# Shaping an antibody around a loop in a DUF1127 protein

A glycine sat at the heart of the site, opening a short loop between two helices. With no side chain, it offered a binder nothing but backbone. The target was a DUF1127 domain-containing protein from Paracoccaceae, and the binder was an antibody Fv. All structures and binding outcomes here were computed rather than measured.

Target sequence: MHAAALSGPARSRTTTAANNTNHGLLLRVRAYFAGRRVERRTLEELGMTTNRELADLGLSRYDVPRIAALAGRQAAEKFLSA

Starting antibody: VH: QVQLQESGPGLVKPSETLSLTCTVSGFSFSNYADHWVRQAPGKGLEWLGVIWEEGIALYNTPFTSRLTISVDTSKNQFSLKLSSVTAADTAVYYCARNEIGKSIHWGQGTLVTVSS VL: EIVLTQSPDFQSVTPKEKVTITCRASQSIEDLLHWYQQKPDQSPKLLIKHASERASGIPSRFSGSGSGTDFTLTINSLEAEDAATYYCQQLFSSPWTFGQGTKLEIK

This is the structural model for those sequences.
């Protein structure tokens, strides 16, 4: 899996204590969309990758949707723990 | 160009966790996938799973409940933990790296015996 | 899961002879099949990738052919050092699977 496809959910610098209760919901919403962005990028990159190149990466064409979803979930979790 | 070496205990008691580490030396120019494969004595090759440097892994179906593969990119290592082992898990364990457009590189293998 | 069936399981062969090993997949795997050689107490060594591409450093007496479900590894003019077990591996769909192996011995 390409590091570029999994790099960088947008990280917010706006973590203040006064915002934590409201940003609990807002932070989860932003994490969701950060995850969806990574999932979409992963699908696009792997969709342009040949079956031979996917095999060299340890993937099959059938794995691509599952891997993209996992990458998105990882990105959302990483966003919430930052 | 790259070289892989497995390390870990060669003897594990039944019901315990088998733990192995693969250390990779050398330089990988392209994207890669890291694999664990095992071979019971006198038997064929069995793929256990794959992991990428981002830490996402896929596992062979019989192992999804017992197997964890992990990476430590700062040490250029990836690891295997197989829980609740039995004598059926006695095998030579190989780590391997597959790079885009290149040959797969195998470690030398390490025998792990599950015995009381 | 995709099953790979190799034939024969075992073959005793005279040096200098041509050897053919087949691998049949339970469904089409395109050309996403690798061939490995494994000698006793050694790790597998990649011979052929993507059904027909010789890996770096592999002697020209090794060749591969096929696509879809039927694949062949050919060793032209077998040498004593080719005594080994040979495996096919599919990379079309997870989980990746190997054939049961073909053991070659030299008479």
């Amino acid at each position: 899996m390409h590091a570029a496809a999994l790099s960088g959910p947008a990280r917010s610098r706006t973590t203040t204590a006064a915002n934590n209760t409201n940003h609990g919901l807002l932070l989860r919403v932003r994490a969701y969309f950060a995850g969806r962005r990574v999932e979409r990028r992963t699908l696009e990159e792997l969709g342009m990758t040949t079956n031979r190149e996917l095999a060299d990466l340890g993937l099959s064409r059938y794995d691509v949707p599952r891997i993209a979803a996992l990458a998105g979930r990882q990105a959302a979790e990483k966003f919430l723990s930052a | 160009q790259v070289q892989l070496q497995e390390s870990g205990p060669g003897l594990v008691k039944p019901s315990e966790t088998l733990s192995l580490t693969c250390t990779v030396s050398g330089f990988s120019f392209s994207n890669y996938a890291d694999h664990w494969v095992r071979q019971a004595p006198g038997k064929g090759l069995e793929w256990l799973g794959v992991i990428w440097e981002e830490g996402i892994a896929l596992y062979n179906t019989p192992f999804t409940s017992r197997l964890t593969i992990s990476v430590d990119t700062s040490k250029n290592q990836f690891s295997l933990k197989l829980s609740s082992v039995t004598a059926a898990d006695t095998a030579v364990y190989y780590c391997a790296r597959n790079e885009i457009g290149k040959s797969i590189h195998w470690g030398q293998g390490t025998l792990v015996t599950v015995s009381s | 899961e995709i099953v790979l069936t190799q034939s024969p399981d075992f073959q005793s062969v005279t040096p200098k002879e041509k050897v053919t090993i087949t691998c049949r997949a339970s469904q089409s795997i395109e050309d996403l099949l690798h061939w490995y050689q494994q000698k006793p107490d050694q790790s597998p060594k990649l011979l052929i990738k993507h059904a027909s591409e010789r890996a770096s450093g592999i002697p020209s007496r090794f060749s591969g052919s096929g696509s879809g479900t039927d694949f062949t590894l050919t060793i032209n003019s077998l040498e004593a050092e080719d005594a080994a077990t040979y495996y096919c591996q599919q990379l079309f769909s997870s989980p990746w699977t190997f054939g049961q192996g073909t053991k070659l011995e030299i008479k």

Numbering runs sequentially along each chain, without an antibody numbering scheme. A script chose the replacements, and each variant was built on and compared with the best design so far, called the reference.

## The edges of the site

Heavy E54Y + heavy I100R made for an essentially unchanged binder in the prediction, and the starting design remained the reference. In CDR-H2, tyrosine gave up glutamate's contacts with target M1 and L6 but kept the backbone hydrogen bond to target Q74. In CDR-H3, arginine still lay against target L57, trading isoleucine's contact with target D56 for a salt bridge to target E53. Light E53 meanwhile lost its bridge to target R52, so gains and losses may have cancelled.

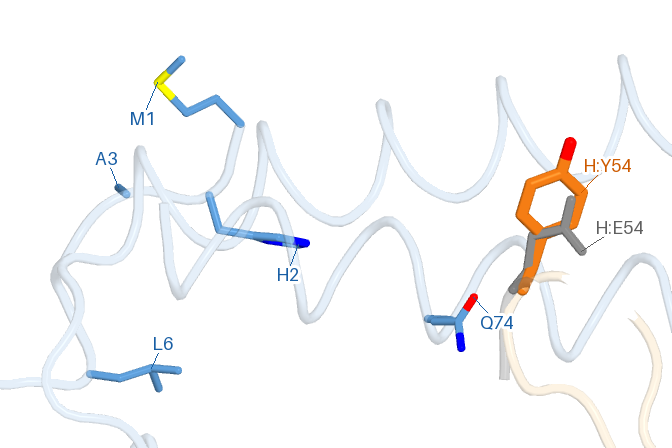
Heavy E54Y near target M1, L6 and Q74, with the old side chain gray, the new one orange and target residues blue. The close-ups each come from a single predicted structure, whose polar contacts are dashed; a bond that most other predictions lack is treated as absent in the text.

Light E53Y + light S94E appeared to compromise predicted binding and was dropped. Tyrosine removed the charge that had paired with target R52, while glutamate replaced a serine that had grazed target S60, D63 and R66. Losing the salt bridge was a plausible cost, but the variant could not be placed reliably, leaving the cause uncertain.

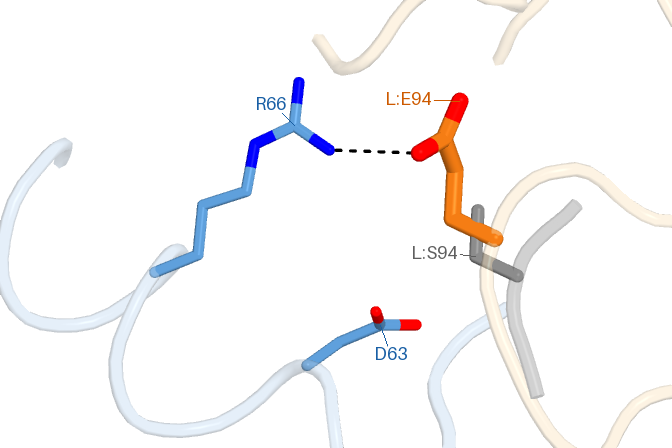
Light S94E with target D63 and R66.

## The backbone leading into the loop

With light L91N + light W96L, the antibody was predicted to bind about as before, and the reference stood. In CDR-L3, asparagine turned a glancing contact with target A55 into packing and a hydrogen bond to its backbone. The smaller leucine, however, lost tryptophan's contact with target G58, as did heavy W52. The new bond may have offset the uncovering of that glycine.

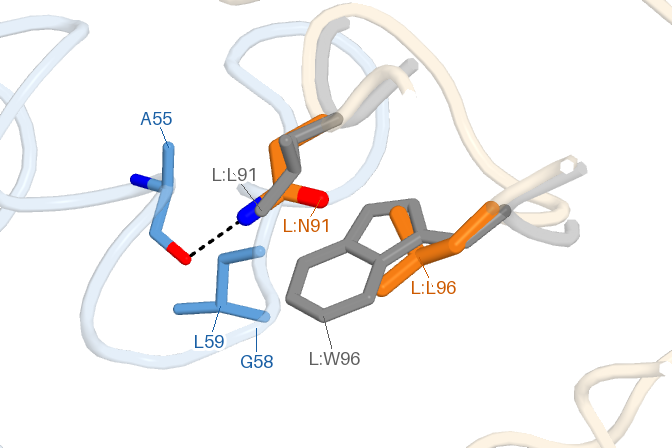
Light L91N + light W96L beside target A55, G58 and L59.

The heavy N98Q + heavy G101S variant gained predicted affinity and became the reference. Asparagine had rested against target D56; glutamine, one carbon longer, hydrogen-bonded to the backbone of target A55 and D56. Serine lost glycine's backbone bond to target D56, and heavy I100 also left that residue. Helix ends expose carbonyl groups that suit an amide donor, which could explain the gain, although neither replacement was tested alone.

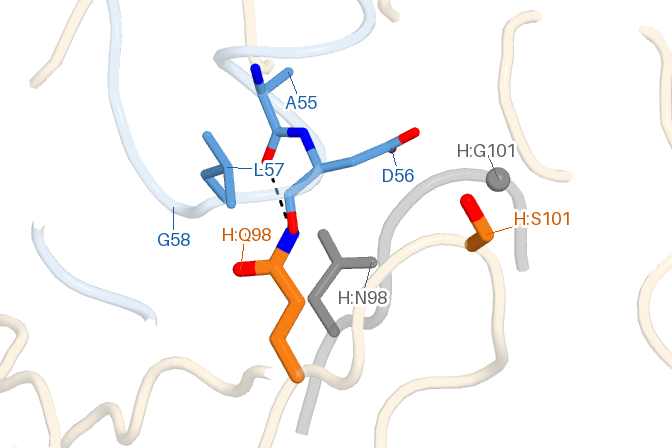
Heavy N98Q + heavy G101S beside target A55 through G58.

## Polar contacts on the helices

Against this reference, heavy E54H + light L91I likely tied on computed binding and was not kept. Histidine exchanged glutamate's hydrogen bond to target H2 for contact with target L6, while the backbone bond to target Q74 persisted. Isoleucine settled more firmly against target A55, and heavy A33 and W52 gained packing on target L57. That may have balanced the loss of heavy Q98's bonds to the target backbone.

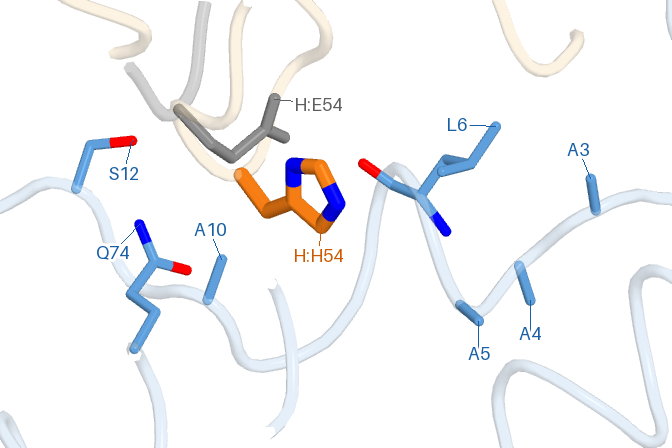
Heavy E54H with nearby target residues, including L6 and Q74.

Light E30D + light E53D made for a worse predicted binder and was discarded. Both replacements kept the negative charge but shortened its reach. Light D53 still formed the salt bridge to target R52, whereas light D30 lost glutamate's hydrogen bond to target N51. Heavy Q98 also lost its bond to the backbone of target D56. Charge alone was apparently not enough.

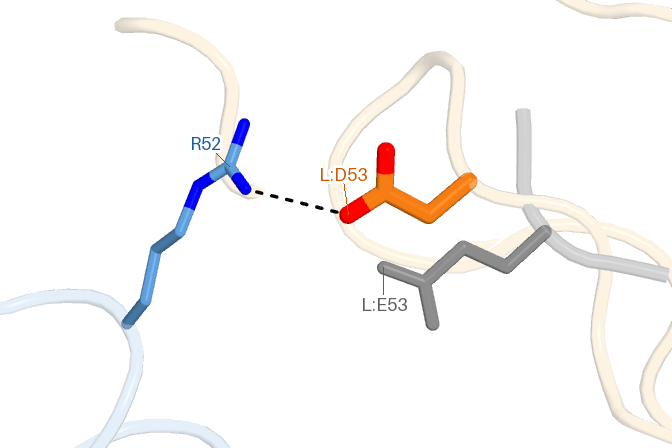
Light E53D beside target R52.

## Around the loop glycine

Heavy I100K + light W96R appeared to boost modelled binding, and both were carried forward. Lysine lay against target L57, as isoleucine had. Tryptophan had covered target G58 and L59; arginine kept the glycine contact and added a hydrogen bond to the backbone of target A55. Another donor at the helix end may have helped, even though heavy K102 now sat near the like charge of target R52. The two replacements' contributions could not be separated.

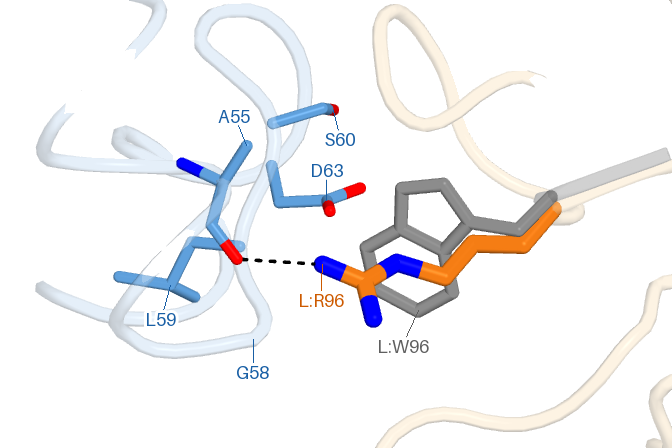
Light W96R with target A55, G58, L59, S60 and D63.

With heavy A33D + heavy V50I, the antibody was predicted to bind far worse, so the reference stayed. Both original residues had only brushed target G58. Aspartate now hydrogen-bonded to its backbone and isoleucine pressed against it, while heavy K100 left target L57. These contacts did not explain so large a drop; burying a charge or crowding the loop were possible causes.

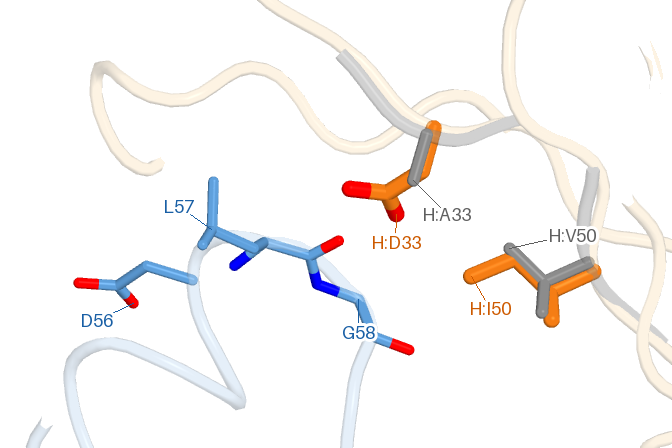
Heavy A33D + heavy V50I beside target D56, L57 and G58.

## The loop and the helix that follows

The heavy I56S + light R96S variant lost a great deal of predicted affinity and was set aside. Isoleucine in CDR-H2 had covered target L70, A71 and Q74, a largely nonpolar patch that the small, polar serine only skimmed. The light-chain serine lost arginine's hold on target A55 and G58, and heavy E54's bond to target Q74 disappeared too. Stripping contacts from two areas at once probably accounted for the damage.

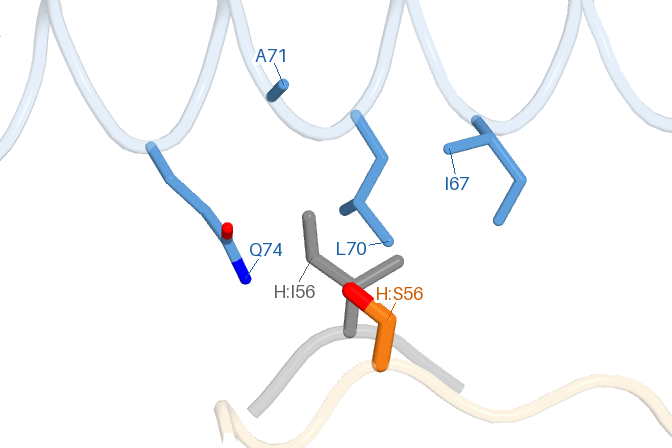
Heavy I56S facing target I67, L70, A71 and Q74.

Light H50M + light F92Q likely lost to the reference on computed binding and went no further. Methionine preserved histidine's packing against target R52 but could not replace its hydrogen bond to target D56. Glutamine only grazed target Y62, where phenylalanine had packed, and light L32 lost contact with target A55. Either replacement could have been responsible.

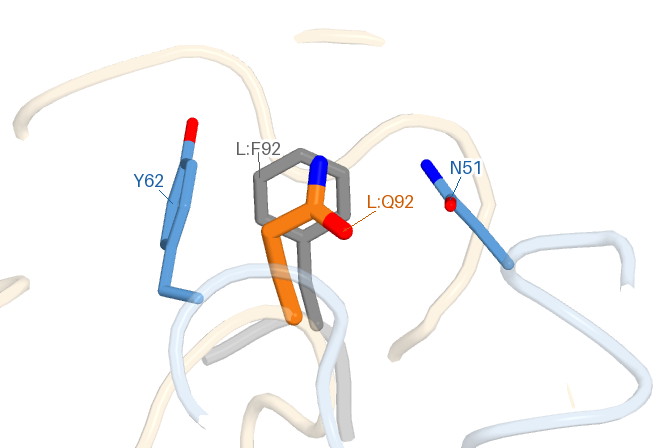
Light F92Q near target N51 and Y62.

Heavy L58H + light L91F made for a far worse binder in the model and was rejected. Heavy L58 had nestled against target D63, R66 and I67, while light L91 had lightly touched target A55 and L59. Rigid rings may have fitted these spaces poorly, but no dependable structure emerged to show it.

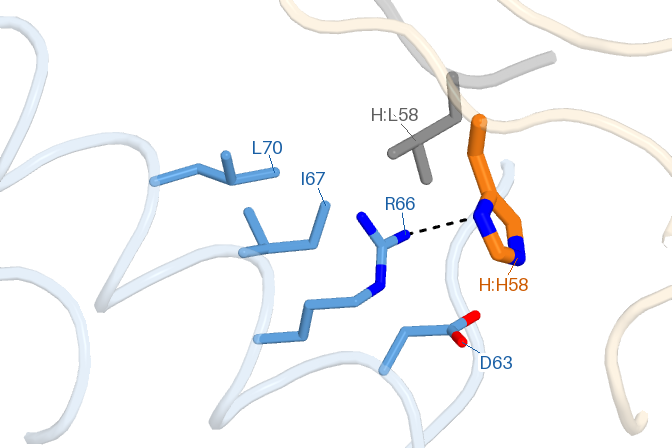
Heavy L58H with target D63, R66, I67 and L70.

Heavy W52K + light R96N appeared neutral for predicted binding, leaving the reference in place. Lysine preserved tryptophan's hydrogen bond to the backbone of target L57 and its contact with target L59, but not those with target G58 and I67. Asparagine lost arginine's contacts altogether. New hydrogen bonds, from light H50 to target R52 and from the light S94 backbone to target S60, may have compensated.

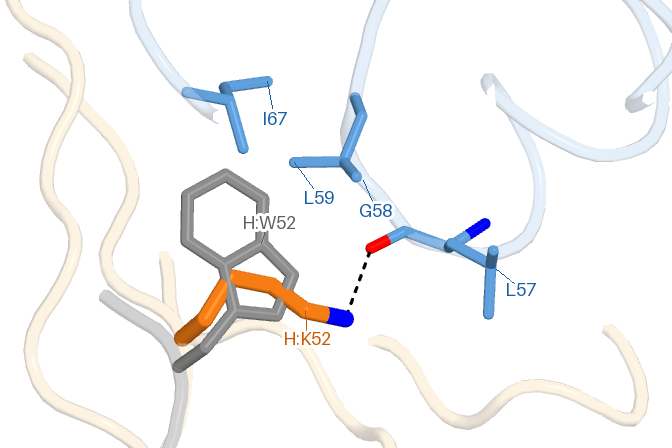
Heavy W52K beside target L57, G58, L59 and I67.

With heavy E99Y + light F92G, the antibody was predicted to bind better, and this became the reference. Glutamate had just reached target D56, whereas tyrosine made no lasting contact. Glycine gave up phenylalanine's packing on target Y62, and the nearby light S94 backbone gained a hydrogen bond to target S60. The contacts offered no clear explanation. Relief of repulsion was one possibility, since an acid near target D56 was gone and heavy K102 no longer sat close to target R52.

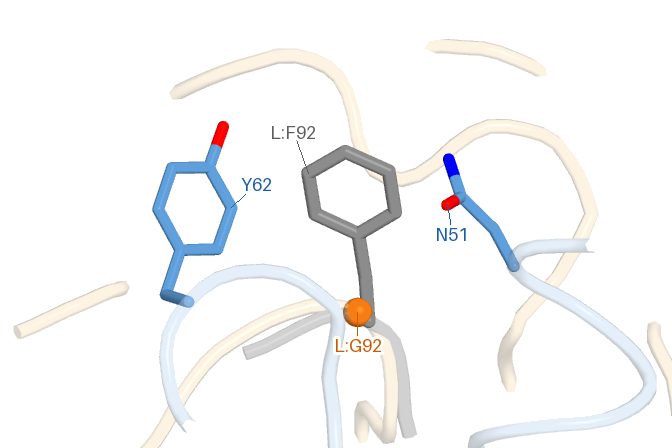
Light F92G near target N51 and Y62.

The heavy L58Y + light R96S variant suffered a large loss of predicted affinity and was dropped. Tyrosine touched target R66 but lost leucine's contacts with target D63 and I67. Serine again failed to hold target A55 and G58, and heavy Q98 lost its bond to target A55. Since an earlier variant had tied without light R96, a poorly fitting ring probably shared the blame.

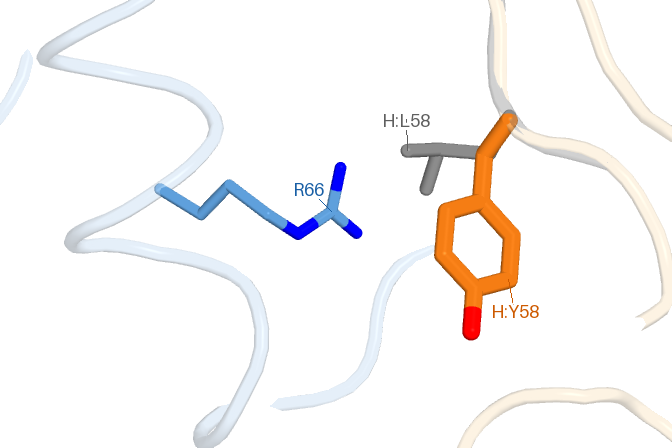
Heavy L58Y beside target R66, with the old binder laid onto the new pose.

Against the reference, heavy E54N + heavy K102G likely tied on modelled binding and was not adopted. Asparagine kept the hydrogen bond to target Q74, as tyrosine and histidine had, consistent with a bond made by the antibody's backbone. Neither lysine nor glycine at heavy 102 held a steady contact. Elsewhere, new packing on target A55 and L57 may have offset losses at target S60 and Q74.

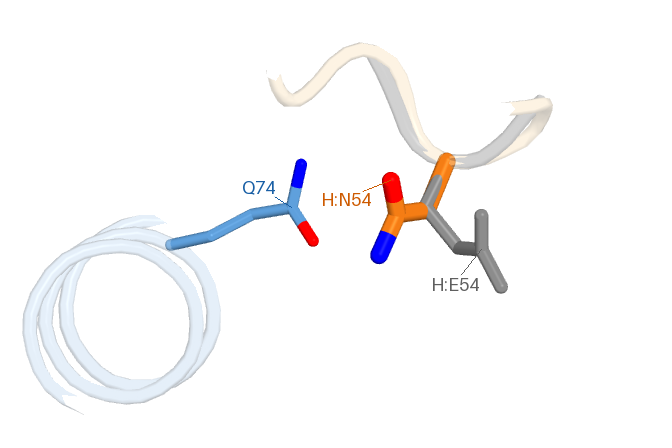
Heavy E54N beside target Q74.

## The whole interface

The best design was the reference established by heavy E99Y + light F92G. Altogether it carried heavy N98Q + E99Y + I100K + G101S and light F92G + W96R. It was predicted to bind far better than the start, with a confidently modelled interface.

Final antibody: VH: QVQLQESGPGLVKPSETLSLTCTVSGFSFSNYADHWVRQAPGKGLEWLGVIWEEGIALYNTPFTSRLTISVDTSKNQFSLKLSSVTAADTAVYYCARQYKSKSIHWGQGTLVTVSS VL: EIVLTQSPDFQSVTPKEKVTITCRASQSIEDLLHWYQQKPDQSPKLLIKHASERASGIPSRFSGSGSGTDFTLTINSLEAEDAATYYCQQLGSSPRTFGQGTKLEIK

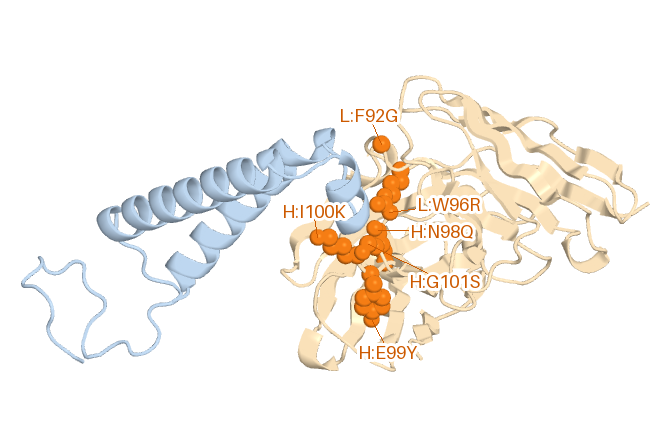
The final complex, with the target pale blue, the binder pale orange and side chains that differ from the start as orange spheres.

The predictions favored long hydrogen-bond donors at heavy 98 and light 96, reaching the target backbone around A55 and D56. They also favored aliphatic side chains at heavy 56 and 58, against the helix bearing target I67 and L70. Heavy W52 covered the loop and bonded to the backbone of target L57, a bond lysine could also supply. Light E30, H50 and E53 provided polar partners for target N51, D56 and R52, respectively, while light S93 and S94 met target Y62, S60 and D63. Heavy 54 tolerated varied side chains, and light 92 did not need a ring.

The predictions disfavored variants with rings at heavy 58, serine at heavy 56 or light 96, methionine at light 50, shortened or missing acids facing target N51 and R52, or an acid and extra bulk beside target G58. Because replacements always came in pairs, each of these preferences remained an inference about its position.